# Reshaping a minibinder against a DUF402 domain

The target was a DUF402 domain-containing protein from Chloroflexota.

Target sequence: MPGMNELTIYKCDAHGKVIWQYQGQVSSREGSIIVVISYFNREDTPFQGIVFKTNDRFIETFYTDRWYNMFEIHDREDGHIKGWYCNIGRPAELKGKSGLFYEDLALDLWVTPDGTQQVLDEDEFYALKLDNDTQAQALAGLAQVQEFFYCKFKA

Starting binder, 66 residues: QEAEIDVEEVEAMFGDNPRAAKAFKMMMRSKGSNKEKLERLQLRLVMRGLASEEQLRFLRRLIEKQ

Folding the sequences together gives this model.
Amino acid sequence: MPGMNELTIYKCDAHGKVIWQYQGQVSSREGSIIVVISYFNREDTPFQGIVFKTNDRFIETFYTDRWYNMFEIHDREDGHIKGWYCNIGRPAELKGKSGLFYEDLALDLWVTPDGTQQVLDEDEFYALKLDNDTQAQALAGLAQVQEFFYCKFKA
Amino acid sequence: QEAEIDVEEVEAMFGDNPRAAKAFKMMMRSKGSNKEKLERLQLRLVMRGLASEEQLRFLRRLIEKQ
Repeated sequence: MPGMNELTIYKCDAHGKVIWQYQGQVSSREGSIIVVISYFNREDTPFQGIVFKTNDRFIETFYTDRWYNMFEIHDREDGHIKGWYCNIGRPAELKGKSGLFYEDLALDLWVTPDGTQQVLDEDEFYALKLDNDTQAQALAGLAQVQEFFYCKFKA
Repeated sequence: QEAEIDVEEVEAMFGDNPRAAKAFKMMMRSKGSNKEKLERLQLRLVMRGLASEEQLRFLRRLIEKQ
């Protein structure tokens, strides 16, 4: 695919400072929804009996109007789904010609292939001392993505 | 049997990385085995982009000892 369908994804901390960036190939842009394909660019990372491998394929769904995103993680070798890692943060913003920015609020949802959910990093989230409106929006975003997965696994 | 975690060694490894050092301190106070806690710390640092490859390799070695 040509590079003109690429975005640089800028992960920002709660204060808007860019802390990480990477390239992703745009799979679709429809309304408020942007889907990006990227590949895990760190060394193998064990977690709870699975391993996130270098070059595992991430299908990343960003929303310009929701306080979460969803990363669906596929094994690099056989393509099986390892789970979903969902960041709670401010809605994504497209800036310039090829930038997508989002502010990570240190709250995440991990969902296993059987639908079991685990909220991660609540200690870091509350330690941020976010203002009441921002904290309420983040917690609402978490509840919304939890509801999405509850419905997905009930169907 | 879990290996003892050398807190001074970990703090030295993250000495110029105060967010990672704080995350380590918070994680070590939490419940769970050392392996579970270190894996959660590693995932946090990886997914937030907070640590160098050297620091992540150090954590992997600690996890392997558990």

All structures and outcomes here were computed, and none was measured in an experiment.

## Helix 3 and the target's acidic and aromatic patches

Design 1 combined R44E, R48M and A51P, and its predicted affinity was lower than that of the start, the initial working design. On binder helix 3, R44 had formed salt bridges with target D121, D123 and E124, and R48 with D104, D108, D121 and E124. Glutamate put like charge beside this acidic patch, while methionine only rested against target I19. The loop proline kept the backbone hydrogen bond to target R42, so lost charge pairing seemed the likelier cause.

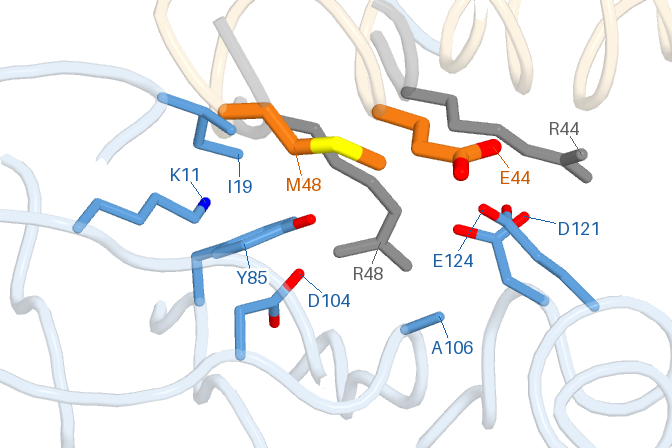
Binder R48M and R44E with target K11, I19, D104, D121 and E124, with old side chains in gray, new ones in orange and target residues in blue. Only one of the repeated predictions is pictured each time, with dashes for its possible hydrogen bonds; the text counts only contacts that most of the models share.

In design 2, V46A was predicted to be damaging. The helix 3 valine had sat against target F40, whereas alanine only grazed target R42 and T45. Binder M47 picked up contact with F40, but binder R19, R44 and R48 lost salt bridges, suggesting that the smaller side chain let the interface shift.

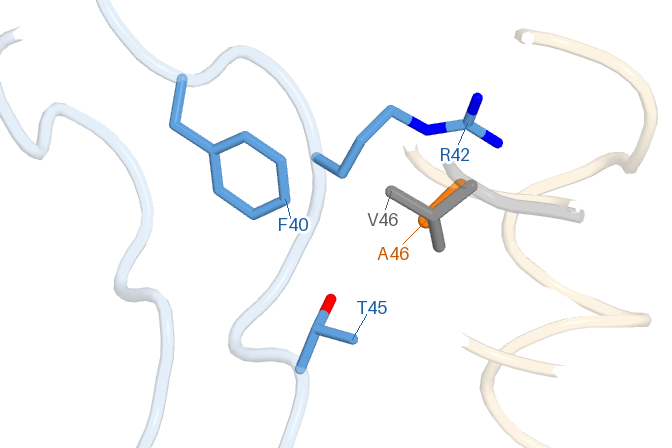
Binder V46A with target F40, R42 and T45.

Design 3, with R40F, L43Y and L56M, came out far behind in the prediction. On helix 3, R40 had only brushed target F47, but L43 had nestled among target F47, F52 and Y85. L56, on helix 4, had leaned on target R42. The variant could not be placed reliably. Tyrosine may have crowded the aromatic cluster, though no mutation was isolated.

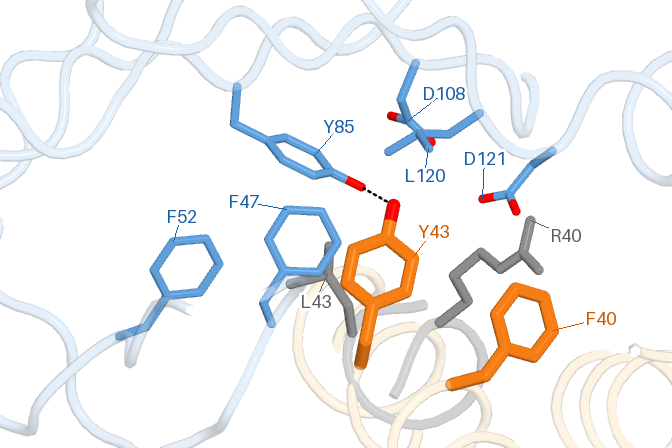
Binder L43Y and R40F with target F47, F52, Y85 and L120.

Computed binding also fell sharply with E39K, V46L and R60S in design 4. Binder E39, on helix 3, had lain against target F47 and hydrogen-bonded to the backbone of target Q48, while R60, on helix 4, had paired with target E43. The mutations reversed one charge, removed another and reshaped the side chain facing target F40. Without a dependable model of the complex, their effects could not be separated.

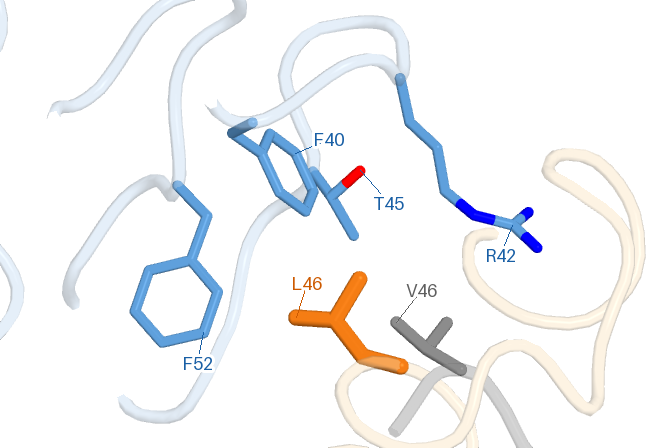
Binder V46L with target F40, R42, T45 and F52.

Design 5 carried E39I alone and gave a predicted loss. Isoleucine kept the contact with target F47 but could not hydrogen-bond to the Q48 backbone. A hydrophobic side chain beside an aromatic ring apparently did not make up for that polar link.

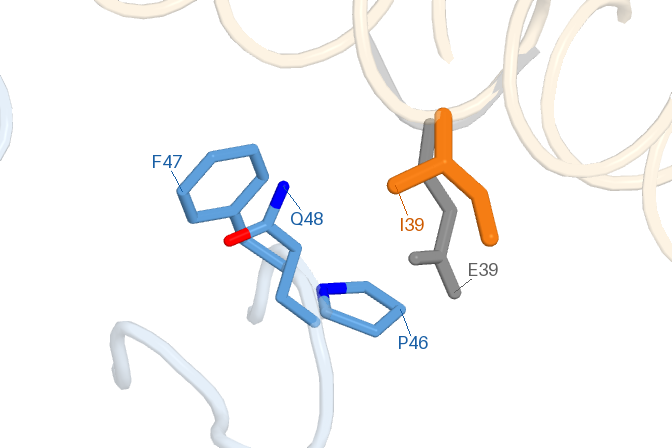
Binder E39I with target P46, F47 and Q48.

Q42T, L43S and V46I, in design 6, were predicted to be very damaging, and the binder's position became uncertain. These helix 3 residues had covered target T45, the aromatic cluster and F40, respectively. Serine offered little surface to aromatic rings, and the added β-branched threonine may have weakened the helix, but neither explanation was tested alone.

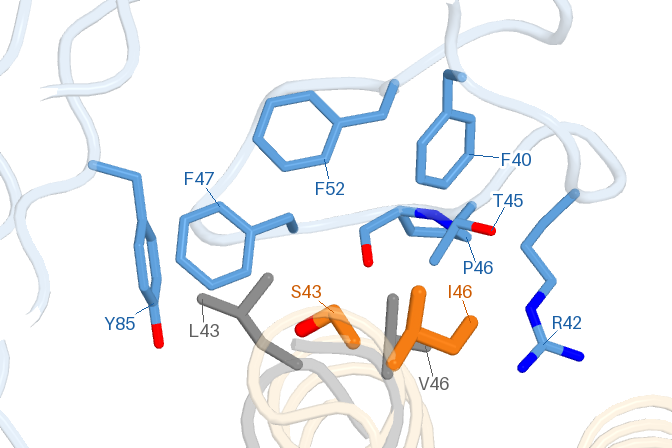
Binder L43S and V46I with target F40, F47, F52 and Y85.

## Helix 3 and its neighbors

Design 7 introduced M26K, R48P and E53K, and predicted affinity was much lower. M26, on binder helix 2, had touched target D123 and A127, and E53, on helix 4, had formed a salt bridge with target R42. No trustworthy arrangement emerged. Proline, which removed the charge at binder position 48 and tends to disrupt helices, was one plausible cause among the three.

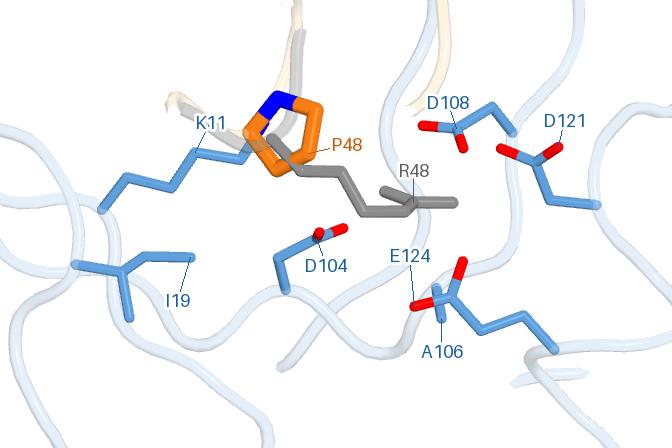
Binder R48P, laid onto the earlier design's pose, with target D104, A106, D108, D121 and E124.

V46F alone caused a large predicted loss in design 8, which had no well-defined binding mode. Since alanine had also fallen behind, the space beside target F40 seemed to suit a medium-sized side chain, with a phenyl ring probably too bulky.

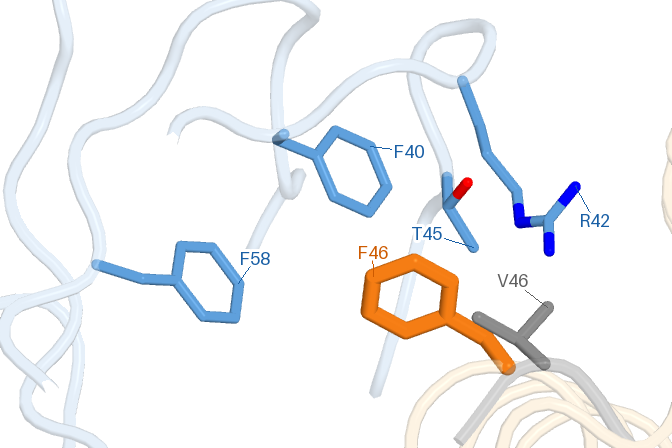
Binder V46F with target F40, R42, T45 and F58.

With E39A, design 9 came out behind in the prediction. Alanine lost the hydrogen bond to the target Q48 backbone and hardly reached F47, and binder R19 lost its salt bridge with target E124. Isoleucine and alanine both lacked the hydrogen bond, which suggested that glutamate's polar tip mattered.

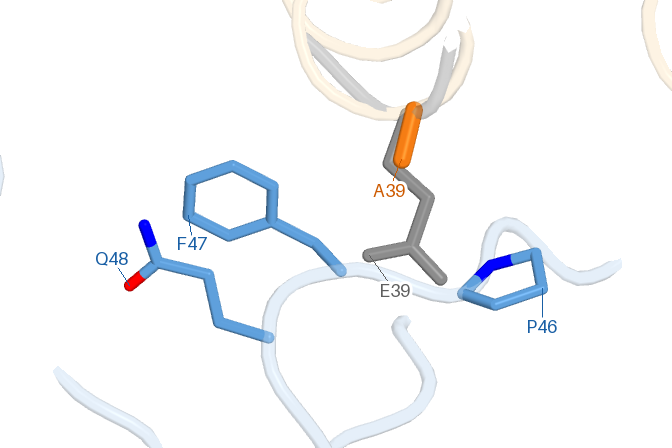
Binder E39A with target P46, F47 and Q48.

Computed binding went down with A51K in design 10. This loop alanine had reached target R42 through a backbone hydrogen bond, which lysine could in principle also make. The variant's placement was uncertain, and the contacts did not explain the loss.

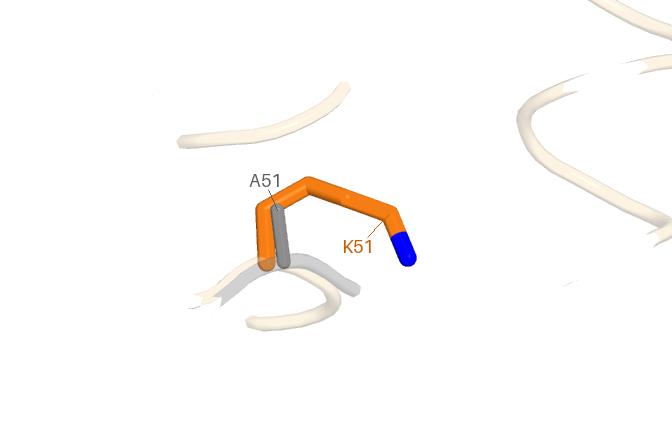
Binder A51K, with no target residue close enough to be drawn.

Design 11 joined L43D, R44H and E53Q and finished far behind in the prediction, without a credible docked structure. Aspartate brought a charge to the position facing the target's aromatic cluster, a likely penalty. Histidine and glutamine also removed charges that had paired with the target's acidic patch and R42, so the cause remained open.

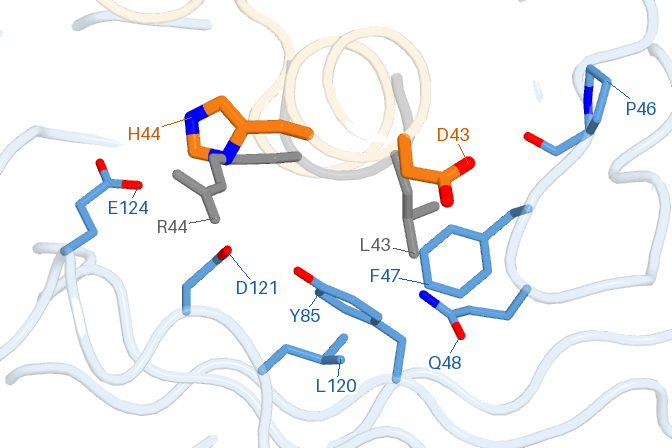
Binder L43D and R44H with target F47, Y85, D121 and E124.

In design 12, the conservative mutation L43I lowered predicted affinity. Isoleucine still met target F47 and F52 but no longer Y85. As the two side chains are isomers, leucine's shape probably mattered in addition to its hydrophobicity. The starting sequence remained the working design.

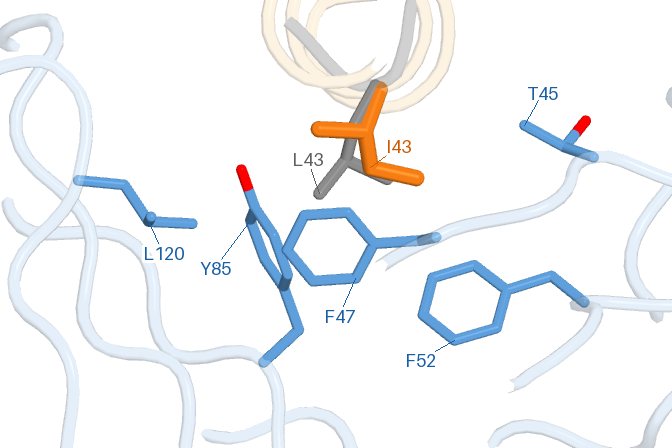
Binder L43I with target F47, F52 and Y85.

## Charged side chains around the aromatic cluster

Design 13, with R19K, S30R and R48K, was predicted to be advantageous and became the working design. On helix 2, K19 exchanged a salt bridge with target E124 for one with D13 and touched target I19. The loop serine had made no lasting contact, whereas R30 paired with target D121 and D123. K48 kept salt bridges to target D104 and D108, gave up those to D121 and E124, and hydrogen-bonded to N87. Spreading positive charge across the acidic surface may have helped, but the gain belonged to the set.

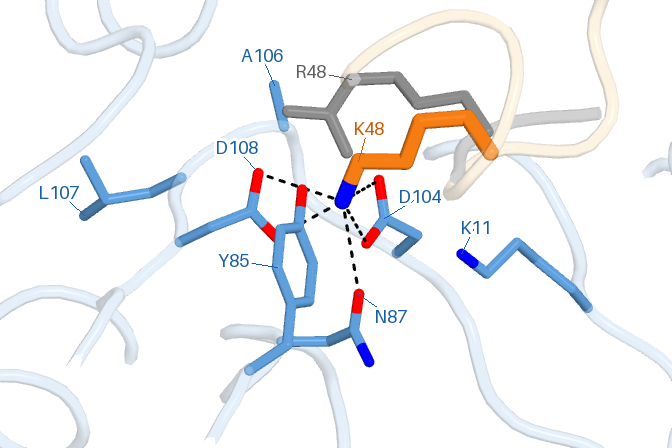
Binder R48K with target K11, N87, D104 and D108.

A23L, R30K and R44M were predicted to be tolerated in design 14, with no clear gain, and were not kept. On helix 2, leucine pressed against target E124, which alanine had only skimmed. K30 held the salt bridge to target D123 but not D121. M44 traded arginine's salt bridges for contact with target L120 and D121, indicating that positive charge at this position was dispensable in this combination.

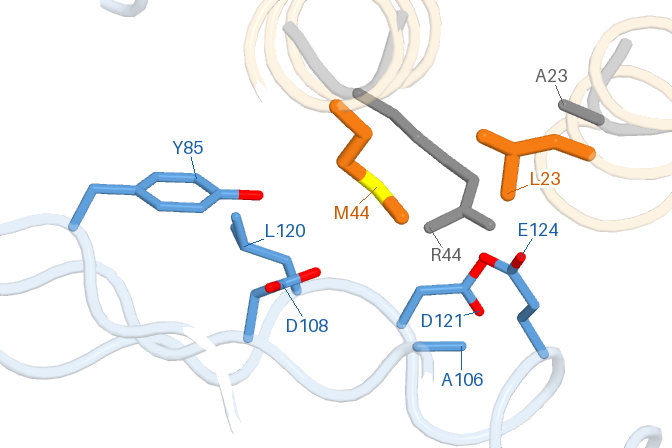
Binder R44M and A23L with target L120, D121 and E124.

Design 15, R57Y, left computed binding about level and was set aside. The helix 4 arginine had formed a salt bridge with target E43, while tyrosine found no stable partner. That bridge apparently contributed little, perhaps because it lay at the edge of the interface.

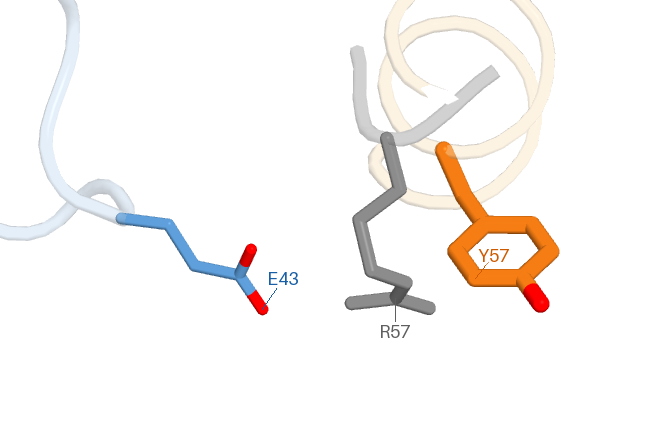
Binder R57Y with target E43.

## The target's 42–46 segment and the acidic patch

Predicted affinity was higher with Q42L, and design 16 became the working design. Binder Q42 had touched target T45 and hydrogen-bonded to the P46 backbone. Leucine gave up that bond and lay against both residues, plausibly suiting the threonine methyl group and the proline ring. Elsewhere, binder R40 gained a salt bridge with target E122 and R60 a hydrogen bond to the target E43 backbone, while a few other contacts lapsed.

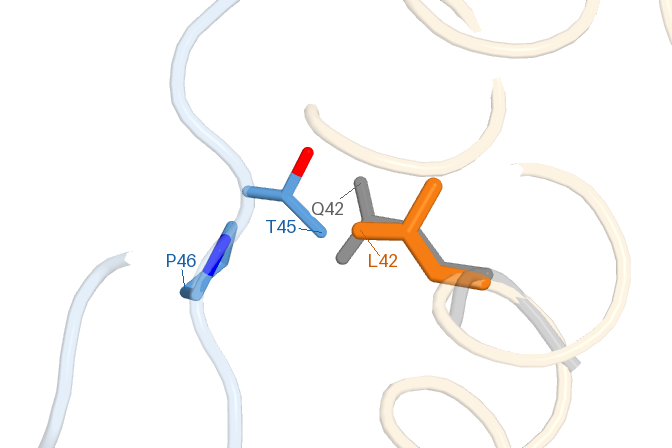
Binder Q42L with target T45 and P46.

E53Q, in design 17, made little difference to the prediction and was not carried forward. In the working design, binder E53 sat near the like charge of target E43. Glutamine removed that pairing but made only glancing contact, suggesting that the repulsion had been mild.

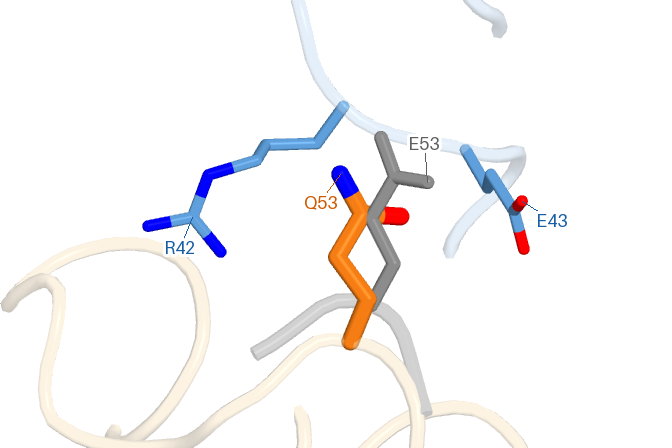
Binder E53Q with target R42 and E43.

Design 18 brought together R30K, R44S and L50E for a predicted gain, and it became the working design. R30 had by then only loosely approached target E122 and D123, whereas K30 formed a salt bridge with D123. S44 replaced arginine's salt bridges with a hydrogen bond to target D121. In the loop after helix 3, E50 sat more closely against target I19 than leucine had, though near the like charge of E124.

Meanwhile, binder K48 moved away from target K11 and D104 and paired with D121 and E124. The small serine may have made room for it, but no design tested this separately.

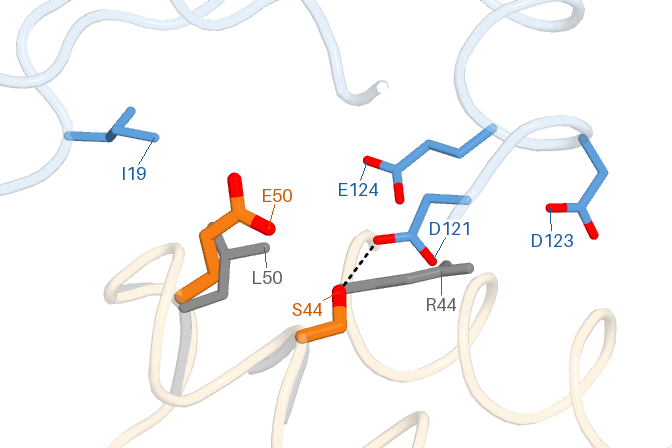
Binder R44S and L50E with target I19, D121, D123 and E124.

With K19R, M47N and R60Q, design 19 came out far behind in the prediction. Binder position 19 had little target contact before or after. On helix 3, M47 had lain against target F58 and Y85; asparagine kept Y85 and added a hydrogen bond to target K11, but lost F58. Q60 kept a hydrogen bond to the target D44 backbone while losing arginine's links to E43 and T45. Binder K48 also lost its salt bridge with target D108. Reduced hydrophobic burial and lost polar contacts could both have contributed.

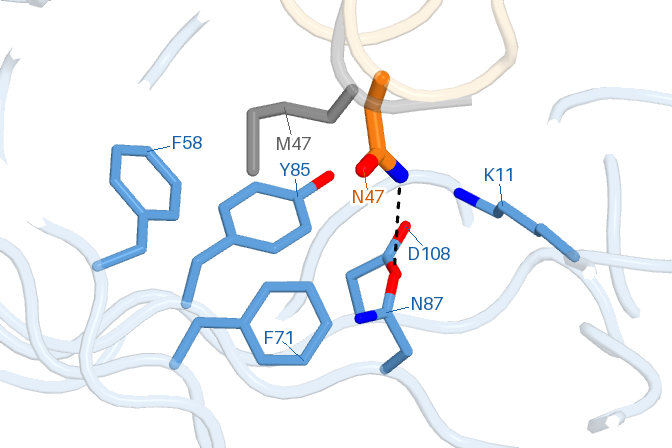
Binder M47N with target K11, F58, F71 and Y85.

## What this target wants from a binder

Design 18 was the best overall, carrying R19K, S30K, Q42L, R44S, R48K and L50E. Its interface was modelled with confidence, and its predicted affinity was much higher than the start's.

Final sequence: QEAEIDVEEVEAMFGDNPKAAKAFKMMMRKKGSNKEKLERLLLSLVMKGEASEEQLRFLRRLIEKQ

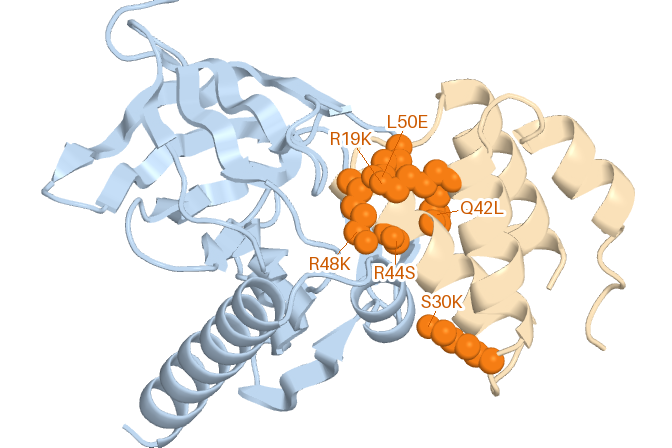
The whole final complex, with the target in pale blue, the binder in pale orange and side chains that differ from the start as orange spheres.

The predictions favored a closely fitted hydrophobic face on binder helix 3. Single mutations supported leucine at 42 against target T45 and P46, leucine at 43 among F47, F52 and Y85, and valine at 46 beside F40. They also supported glutamate at 39, bonded to the target Q48 backbone, and alanine over lysine at 51.

Evidence from combined mutations was less direct. It favored lysines at binder positions 30 and 48 facing the target's acidic patch, methionine at 47 against target F58 and Y85, and arginine at 60 near target E43. Binder position 44 could be neutral, with serine in the best design, while 53 and 57 each tolerated the single mutation tried.

The predictions argued against shrinking or enlarging binder V46, replacing L43 even with its isomer, or removing the polar tip of E39. Designs that put polar side chains at 43 or 47, a negative charge at 44, or an uncharged residue at 48 also fell behind in computed binding, though always alongside other mutations.